Interviewer: A lone tryptophan sits in this binding site, on a loop near a short helix and a strand. The target is a Fur family peroxide stress response transcriptional regulator from Victivallis.

Its sequence is: MQTATHAEFLKLCRKIGWKCTSQRLAVYEFLQGNHAHPDVDTVWFAVRSALPTITRESVYRILNEFTEMGIIGRLDHIDNARYDSRVGAHGHFICGQCGEISDFDWPEGAVIPPEMLSRGVSHMEIRLVGICRRCAAATGGSAPSQANDFPNNQPK

The starting 84-residue minibinder is: DLVRELYRLQRELAEDPENEEIKRRIARTLRKILFQVFGIDIRVFKVAVERLPGGIIVFGYRLRYEDDFGRIRYVNVQIIFTLN

In silico complex, binder last:
């Protein structure tokens, strides 16, 4: 039963003047409540079970449309762009070993100070790059050597 | 307010990237913020700033902390601002 998510998407489409296509709906439904921060391939593989002819390029275009409209966020400067269903200010922990991303809250809701807004700051992002609990357990607790690049956006 | 102080110091560092006193003040302020967020003592031992294409400014920090299992861990922090 997907009635509430479908109704929310229809309302959104009317508000912004979009046609509510089956492709857009499928991508939207997959992203709602999805905290795994998927890349385009993950979204594509997930939605093509319902829409077998959907192309990766179409999914990428839809994800970018959603990002431009503020419906989702995008994390750049990682191996592949990741899409964030949680809008609003928060921080991300990124495992440098497996690529898993989790959310955390920054103090004061990560409010950009007014003086920075007046200076042209349009976006702020807080990233922690380290090793997740699962990867740490698998390695017996050794620190990964590749976690040390600065800024740390490159694959090993 | 610690977050506001951090942002002020970051702005100062961006104008004087090799200033070791500003870096030490950032490290101390960030350590306090991280204690508020995570409840553990996380040491900041490297501070830097880099400008990237597209109006992006990255403040990078290297951290050392003790995890839930008593193991020493290293993590990099990025605080990223987009101008314009």
């Amino acid at each position: 039963m997907q009635t509430a998510t479908h109704a929310e998407f229809l309302k959104l489409c009317r508000k912004i003047g979009w046609k509510c296509t089956s492709q857009r709906l499928a991508v939207y439904e997959f992203l709602q409540g999805n905290h795994a921060h998927p890349d385009v391939d993950t979204v594509w593989f997930a939605v093509r079970s319902a829409l077998p002819t959907i192309t990766r390029e179409s999914v990428y275009r839809i994800l970018n449309e959603f990002t431009e409209m503020g419906i989702i966020g995008r994390l750049d400067h990682i191996d592949n762009a990741r899409y964030d269903s949680r809008v609003g200010a928060h921080g991300h922990f990124i495992c440098g070993q497996c690529g898993e991303i989790s959310d955390f809250d920054w103090p004061e809701g990560a409010v950009i100070p007014p003086e920075m807004l007046s200076r042209g700051v349009s976006h702020m992002e807080i990233r922690l790059v380290g090793i997740c609990r699962r990867c740490a357990a698998a390695t017996g607790g050794s620190a990964p050597s590749q976690a040390n690049d600065f800024p740390n956006n490159q694959p090993k | 307010d610690l977050v506001r102080e951090l942002y002020r110091l970051q702005r100062e560092l961006a104008e004087d990237p090799e200033n070791e006193e500003i870096k030490r003040r950032i490290a101390r302020t960030l350590r306090k913020i991280l204690f508020q967020v995570f409840g553990i003592d996380i040491r900041v031992f490297k501070v830097a700033v880099e400008r990237l294409p597209g109006g992006i400014i990255v403040f990078g920090y290297r951290l050392r902390y003790e995890d839930d299992f008593g193991r020493i861990r290293y993590v990099n922090v990025q605080i990223i601002f987009t101008l314009n």

How are the variants judged?

Designer: Every structure and outcome here is computed by comparing modelled interfaces, and none is measured. At the start, the binder's third strand pairs with the target strand from Ser122 to Val129, while its two helices meet the target around Trp106. Each trial mutates the parent, the best design so far.

Interviewer: The first trial combines Y74Q, F81Y and T82W on that third strand. Tyr74 grazes the target, Phe81 rests on target Met116, Val121 and Met124, and Thr82 pairs with target Ser122 and His123.

Designer: Predicted binding is about the same, so the parent stays. Gln74 has no steady partner, Tyr81 keeps the same neighbours, and Trp82 adds packing on target His123 and Glu125. Binder Ile80 loses Glu125, so the contacts may simply trade off.

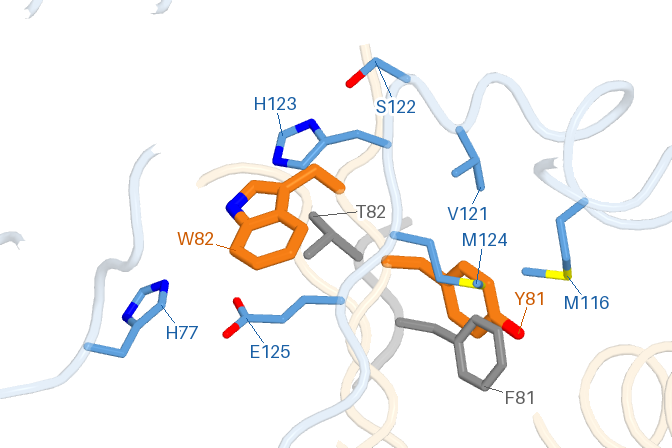
T82W and F81Y, with old side chains gray and new ones orange, are shown with target residues in blue, including Met116, Val121, His123 and Glu125. The close-ups each come from a single predicted structure, whose polar contacts are dashed; the text follows the consensus of the predictions, so the two can differ.

Interviewer: What about Y74M alone? Tyr74 only brushes target Gly130 and Ala147.

Designer: The calculation has no preference. Methionine skims those residues and target Val129, probably too lightly to matter.

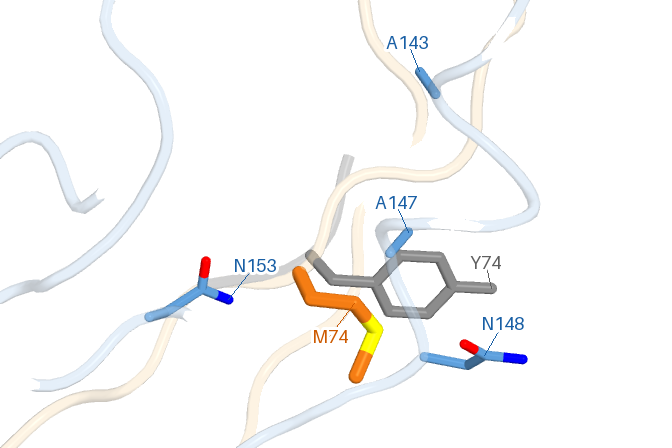
Y74M is shown with target Ala143, Ala147, Asn148 and Asn153.

Interviewer: R62S changes a second-strand arginine with no steady target contact.

Designer: Predicted binding holds level. Serine finds no partner either, which likely explains it.

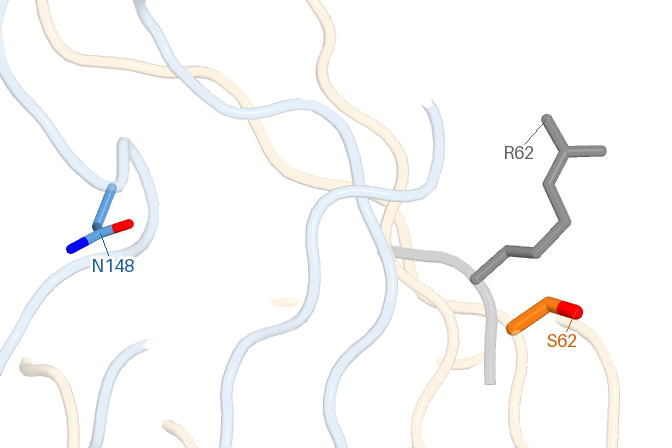
R62S is shown with target Asn148.

Interviewer: R11F is in the first helix, where Arg11 lies against target Arg119.

Designer: Predicted binding is stronger, and this becomes the parent. Phe11 packs against target Met116, Arg119 and Val121. The pose shifts, with binder Arg4 forming a salt bridge to target Glu115 and binder Leu83 meeting target Gly120. The mutation probably relieves repulsion between positive charges while covering a nonpolar patch.

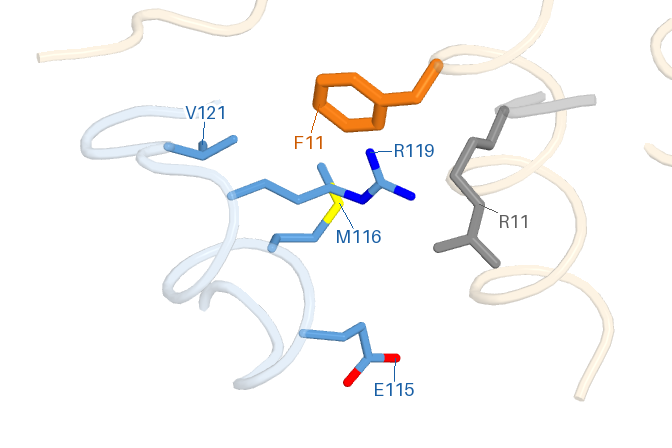
R11F is shown with target Glu115, Met116, Arg119 and Val121.

Interviewer: V77D alters the pairing strand, where Val77 touches target Leu128.

Designer: It is neither favored nor disfavored by the calculation. Asp77 still touches Leu128, and binder Val37 gains target Trp106. A charge beside leucine usually costs something, and the contacts don't clearly explain the tolerance.

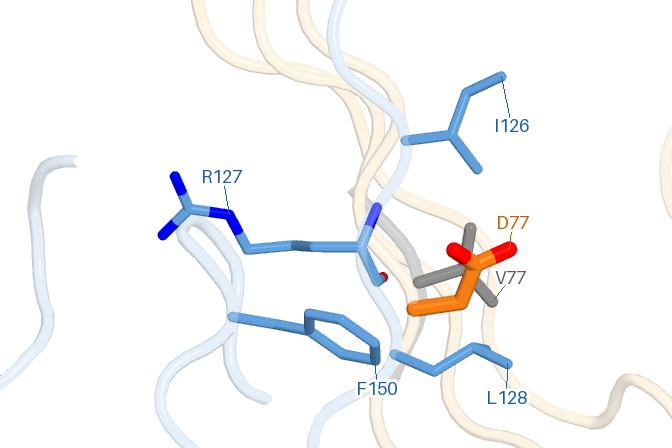
V77D is shown with target Ile126, Arg127, Leu128 and Phe150.

Interviewer: And F69D, in a loop where Phe69 leans on target Pro144?

Designer: Predicted binding barely moves. Asp69 gives up that contact, suggesting it contributes little.

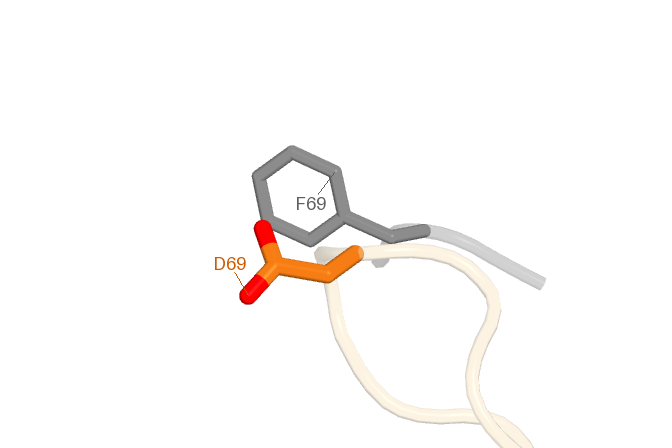
F69D is shown with the old binder laid onto the new pose and no target residue near enough to draw.

Interviewer: V77M returns to the valine beside target Leu128.

Designer: Predicted binding is far stronger, and the mutation is carried forward. Met77 touches both Leu128 and target Trp106. Binder Val37 also meets Trp106, and binder Tyr65 hydrogen-bonds to the backbone of target Phe150, though binder Ile80 loses target Arg127. Reach is the likely advantage: long, flexible methionine spans two hydrophobic residues where valine and aspartate touch just the leucine.

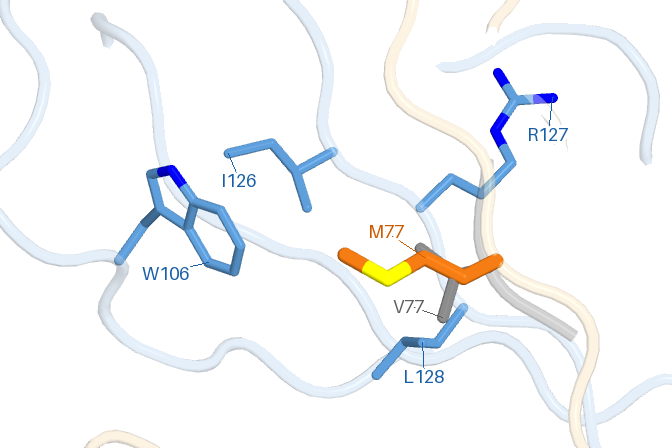
V77M is shown with target Trp106, Ile126, Arg127 and Leu128.

Interviewer: F38L is in the second helix. Phe38 contacts target Phe104, Leu128 and Pro151 through Asn153.

Designer: The calculation disfavors it. Leu38 only grazes Pro151, the pose shifts, and binder Tyr65 loses its hold on target Phe150. Leucine seems too small to fill the ring's space.

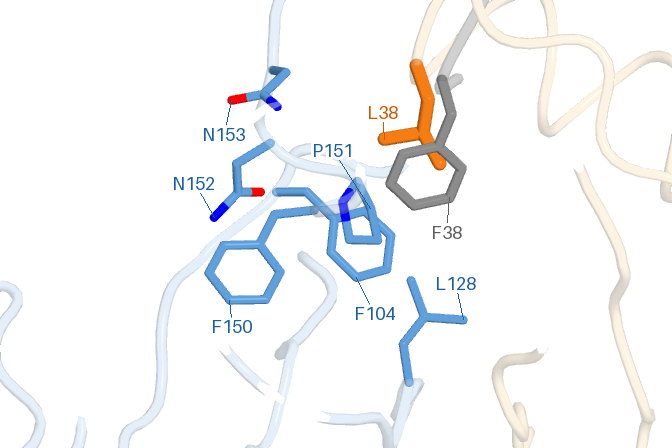
F38L is shown with target Phe104, Leu128 and Phe150 through Asn153.

Interviewer: Take I33V, V75F and Q78W together. Ile33, in the second helix, touches target Trp106 and Pro107. On the strand, Val75 touches target Leu128 and Phe150, and Gln78 pairs with target Arg127.

Designer: Predicted binding is essentially unchanged. Val33 keeps its partners, Phe75 meets target Phe93, Leu128 and Gly130, and Trp78 adds target Val129, Asn153 and Gln154. The pose moves and binder Tyr65 loses Phe150, perhaps cancelling the gains.

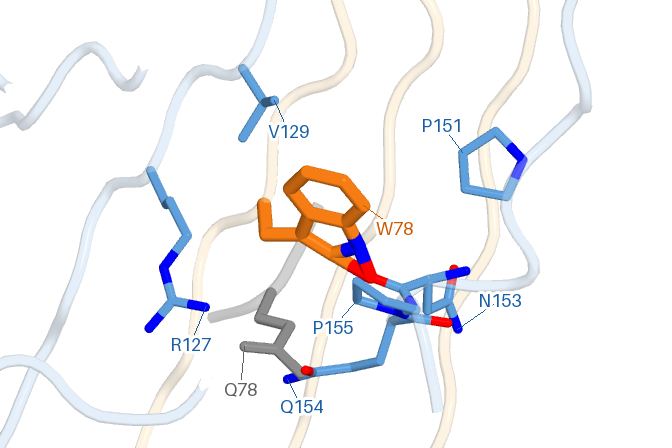
Q78W is shown with target Arg127, Val129, Asn153 and Gln154.

Interviewer: What of I40M, I42V and Y65F? Loop residue Ile40 touches target Phe150, nearby Ile42 has no steady contact, and second-strand Tyr65 lies against target Asp149 and Phe150, hydrogen-bonding to the latter.

Designer: The calculation rates this level with the parent. Met40 and Phe65 both rest on Phe150, Val42 brushes it, and Phe65 also meets target Ala147. The tyrosine's hydrogen bond appears dispensable in this combination.

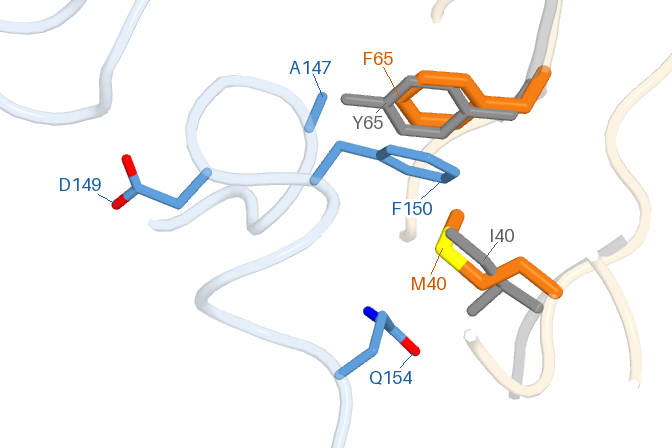
Y65F and I40M are shown with target Ala147, Asp149, Phe150 and Gln154.

Interviewer: L63K changes a second-strand leucine in faint contact with target Leu128.

Designer: Predicted binding is far weaker. No reliable arrangement of the complex emerges, so new contacts can't be read. Possibly Leu63 supports the binder's hydrophobic core, where a charge would be costly.

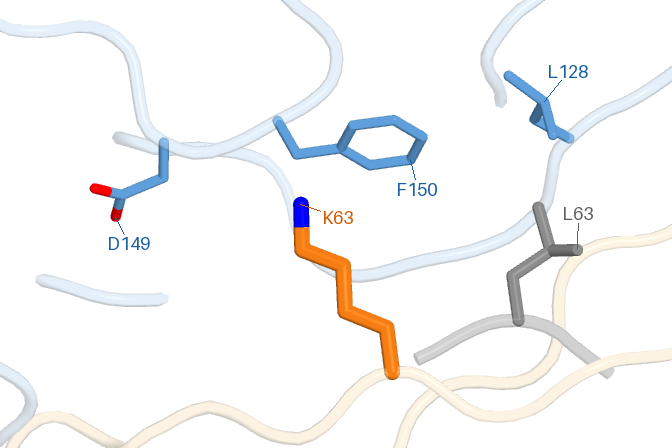
L63K, laid onto the parent's pose, is shown with target Leu128, Asp149 and Phe150.

Interviewer: How about D1S, V75A and Q78M? Asp1, at the binder's tip, sits near the like charge of target Glu108. Val75 touches target Leu128 and Phe150, and Gln78 pairs with target Arg127.

Designer: The set is favored by the calculation and becomes the parent. Ser1 hydrogen-bonds to Glu108, Ala75 keeps Phe150, and Met78 adds packing against Arg127. Binder Val3, Phe69 and Arg73 gain target Trp106, Ala137 and Ile131 respectively, while binder Val37 loses Trp106. Reduced repulsion and extra packing may both help, but no single mutation can take the credit.

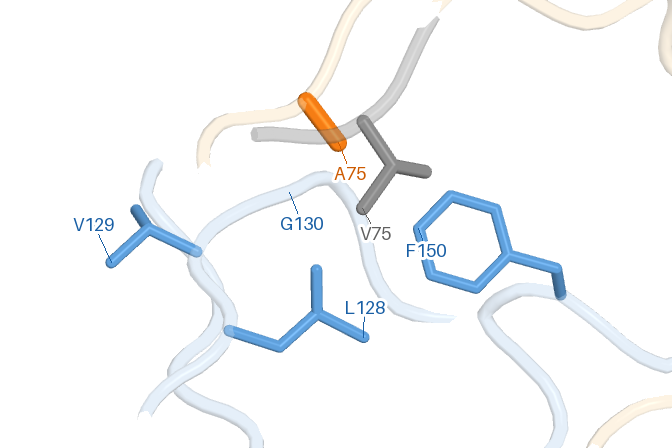
V75A is shown with target Leu128, Val129, Gly130 and Phe150.

Interviewer: Next come Y7F, L63P and I79L. First-helix Tyr7 hydrogen-bonds to target Trp106 and rests on target Pro113, Met116 and Met124. Leu63 grazes target Leu128 and Phe150, and Ile79, on the pairing strand, touches target Trp106, Met124 and Ile126.

Designer: Together they make predicted binding weaker. Phe7 keeps the packing without the hydrogen bond, Pro63 brushes Leu128, and Leu79 retains only Ile126. A looser grip on Trp106 could be responsible, although binder Leu6 now reaches it. So could proline, which tends to disrupt strands.

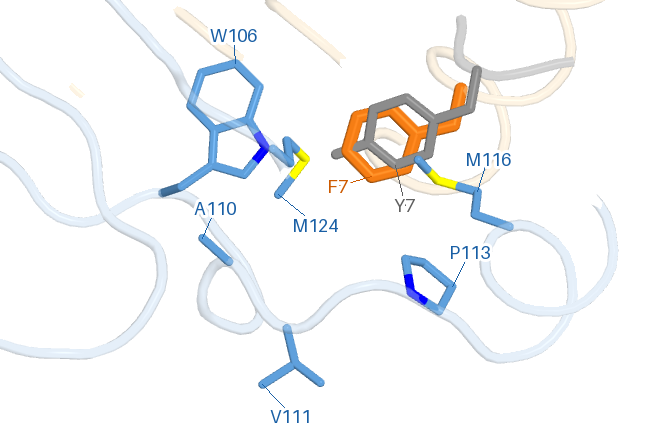
Y7F is shown with target Trp106, Pro113, Met116 and Met124.

Interviewer: What about R43E, F69Y and M78Q? First-strand Arg43 has no steady partner, Phe69 touches target Ala136 and Ala137, and Met78 lies along target Arg127.

Designer: Predicted binding stays much the same. Glu43 remains free of the target, while Tyr69 meets target Ala137 and Gly140 and bonds to the backbone of target Ser142. Gln78 keeps the strand pairing but loses the packing. These changes may be small or may offset each other.

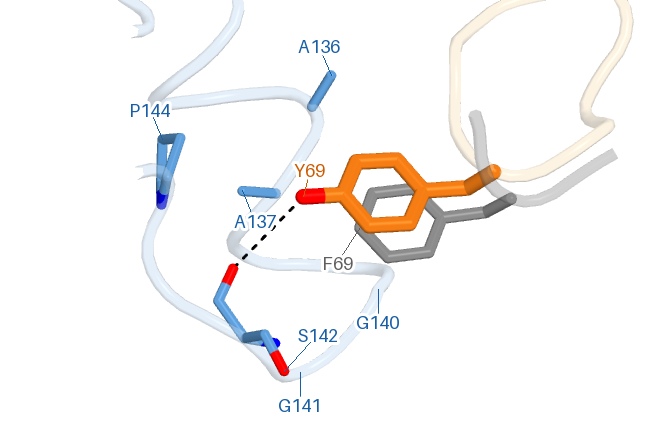
F69Y is shown with target Ala136, Ala137, Gly140 and Ser142.

Interviewer: And T82Q, where Thr82 pairs with target Ser122 and His123?

Designer: It is a draw in the calculation. Gln82 keeps those bonds and adds packing on His123. The bonds run through the backbone, which probably explains why the side chain can vary.

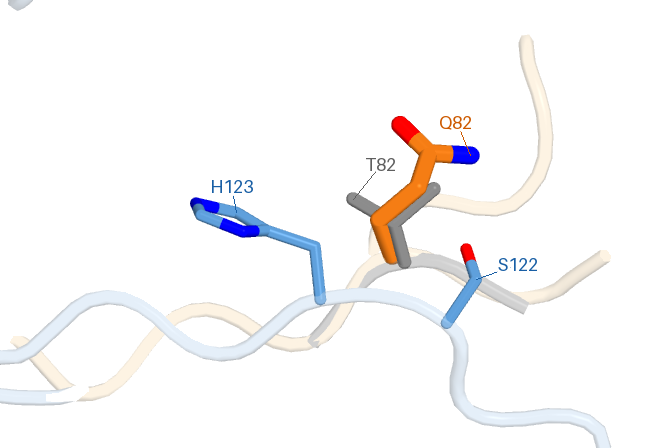
T82Q is shown with target Ser122 and His123.

Interviewer: Consider A48D, D68E and F81L. First-strand Ala48 has no steady contact, loop residue Asp68 touches target Ala147 and hydrogen-bonds to target Asn148, and Phe81 covers target Met116, Val121 and Met124.

Designer: Predicted binding is comparable to the parent's. Asp48 finds no partner, Glu68 trades the old contacts for a salt bridge with target Arg133, and Leu81 covers the same patch. That patch apparently accepts a smaller hydrophobic residue, at least in this company.

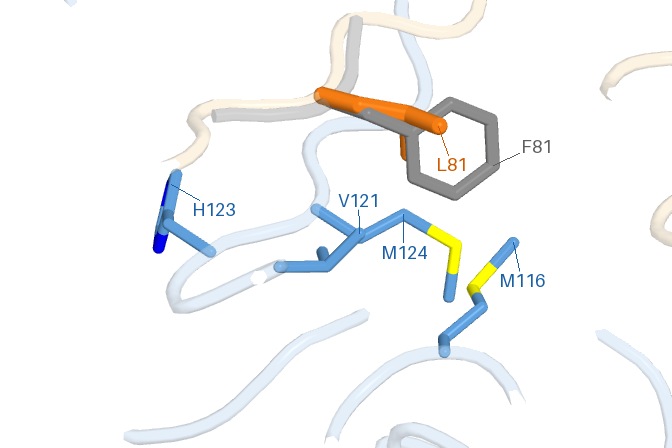
F81L is shown with target Met116, Val121, His123 and Met124.

Interviewer: E66N replaces a second-strand glutamate with no lasting target contact.

Designer: The calculation sees little difference. Asn66 also stays off the interface, the likely reason.

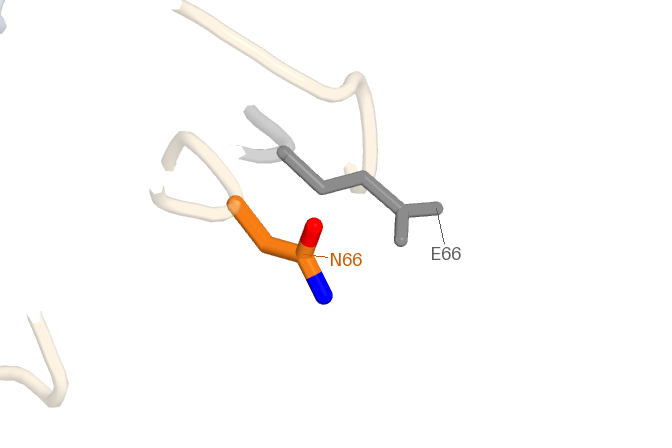
E66N is shown with no target residue close enough to draw.

Interviewer: How do V37Y, Y65T and F69R fare? Second-helix Val37 touches target Pro107, Tyr65 holds target Phe150, and Phe69 rests on target Ala136 and Ala137.

Designer: They are disfavored by the calculation. Tyr37 keeps Pro107 and bonds to the backbone of target Asp105, but Thr65 exchanges Phe150 for target Gln146, and Arg69 has no steady partner. Binder Val3, Phe38 and Arg73 lose target Trp106, Leu128 and Ile131 respectively. Lost nonpolar packing is a plausible cause, though it can't be assigned to one mutation.

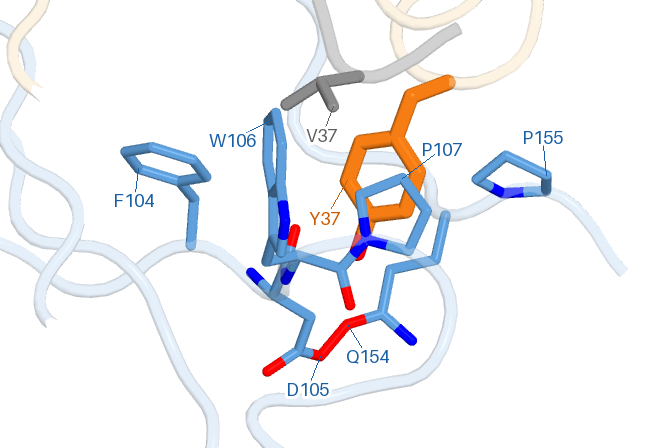
V37Y is shown with target Phe104, Asp105, Trp106 and Pro107.

Interviewer: Which design ranks best overall?

Designer: The one carrying D1S, R11F, V75A, V77M and Q78M. Its predicted binding is far stronger than the start's, and its interface is modelled with confidence.

Its sequence is: SLVRELYRLQFELAEDPENEEIKRRIARTLRKILFQVFGIDIRVFKVAVERLPGGIIVFGYRLRYEDDFGRIRYANMMIIFTLN

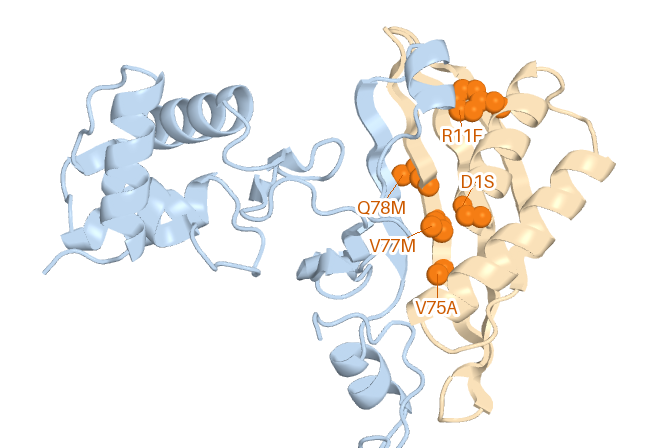
The whole final complex shows the target in pale blue and the binder in pale orange, with side chains that differ from the start as orange spheres.

Interviewer: So what does this target want from a binder?

Designer: The predictions favor a strand, binder Asn76 through Thr82, paired along the target's Ser122 to Val129, with hydrophobic side chains packed beside it. The clearest preferences are a long nonpolar residue at binder position 77, reaching target Trp106 and Leu128, a ring at 38 against target Phe104 and Leu128, and phenylalanine over arginine at 11, near target Met116 and Arg119.

With less certainty, since the mutations come in groups, they favor keeping binder Tyr7 and Ile79 against the tryptophan, an aromatic residue at 65 on target Phe150, and a neutral polar residue at 1 beside target Glu108. They argue against like charges facing each other, leucine at 38, and lysine or possibly proline at 63. Extra bulk at 75, 78 or 82 brings no clear predicted gain in itself.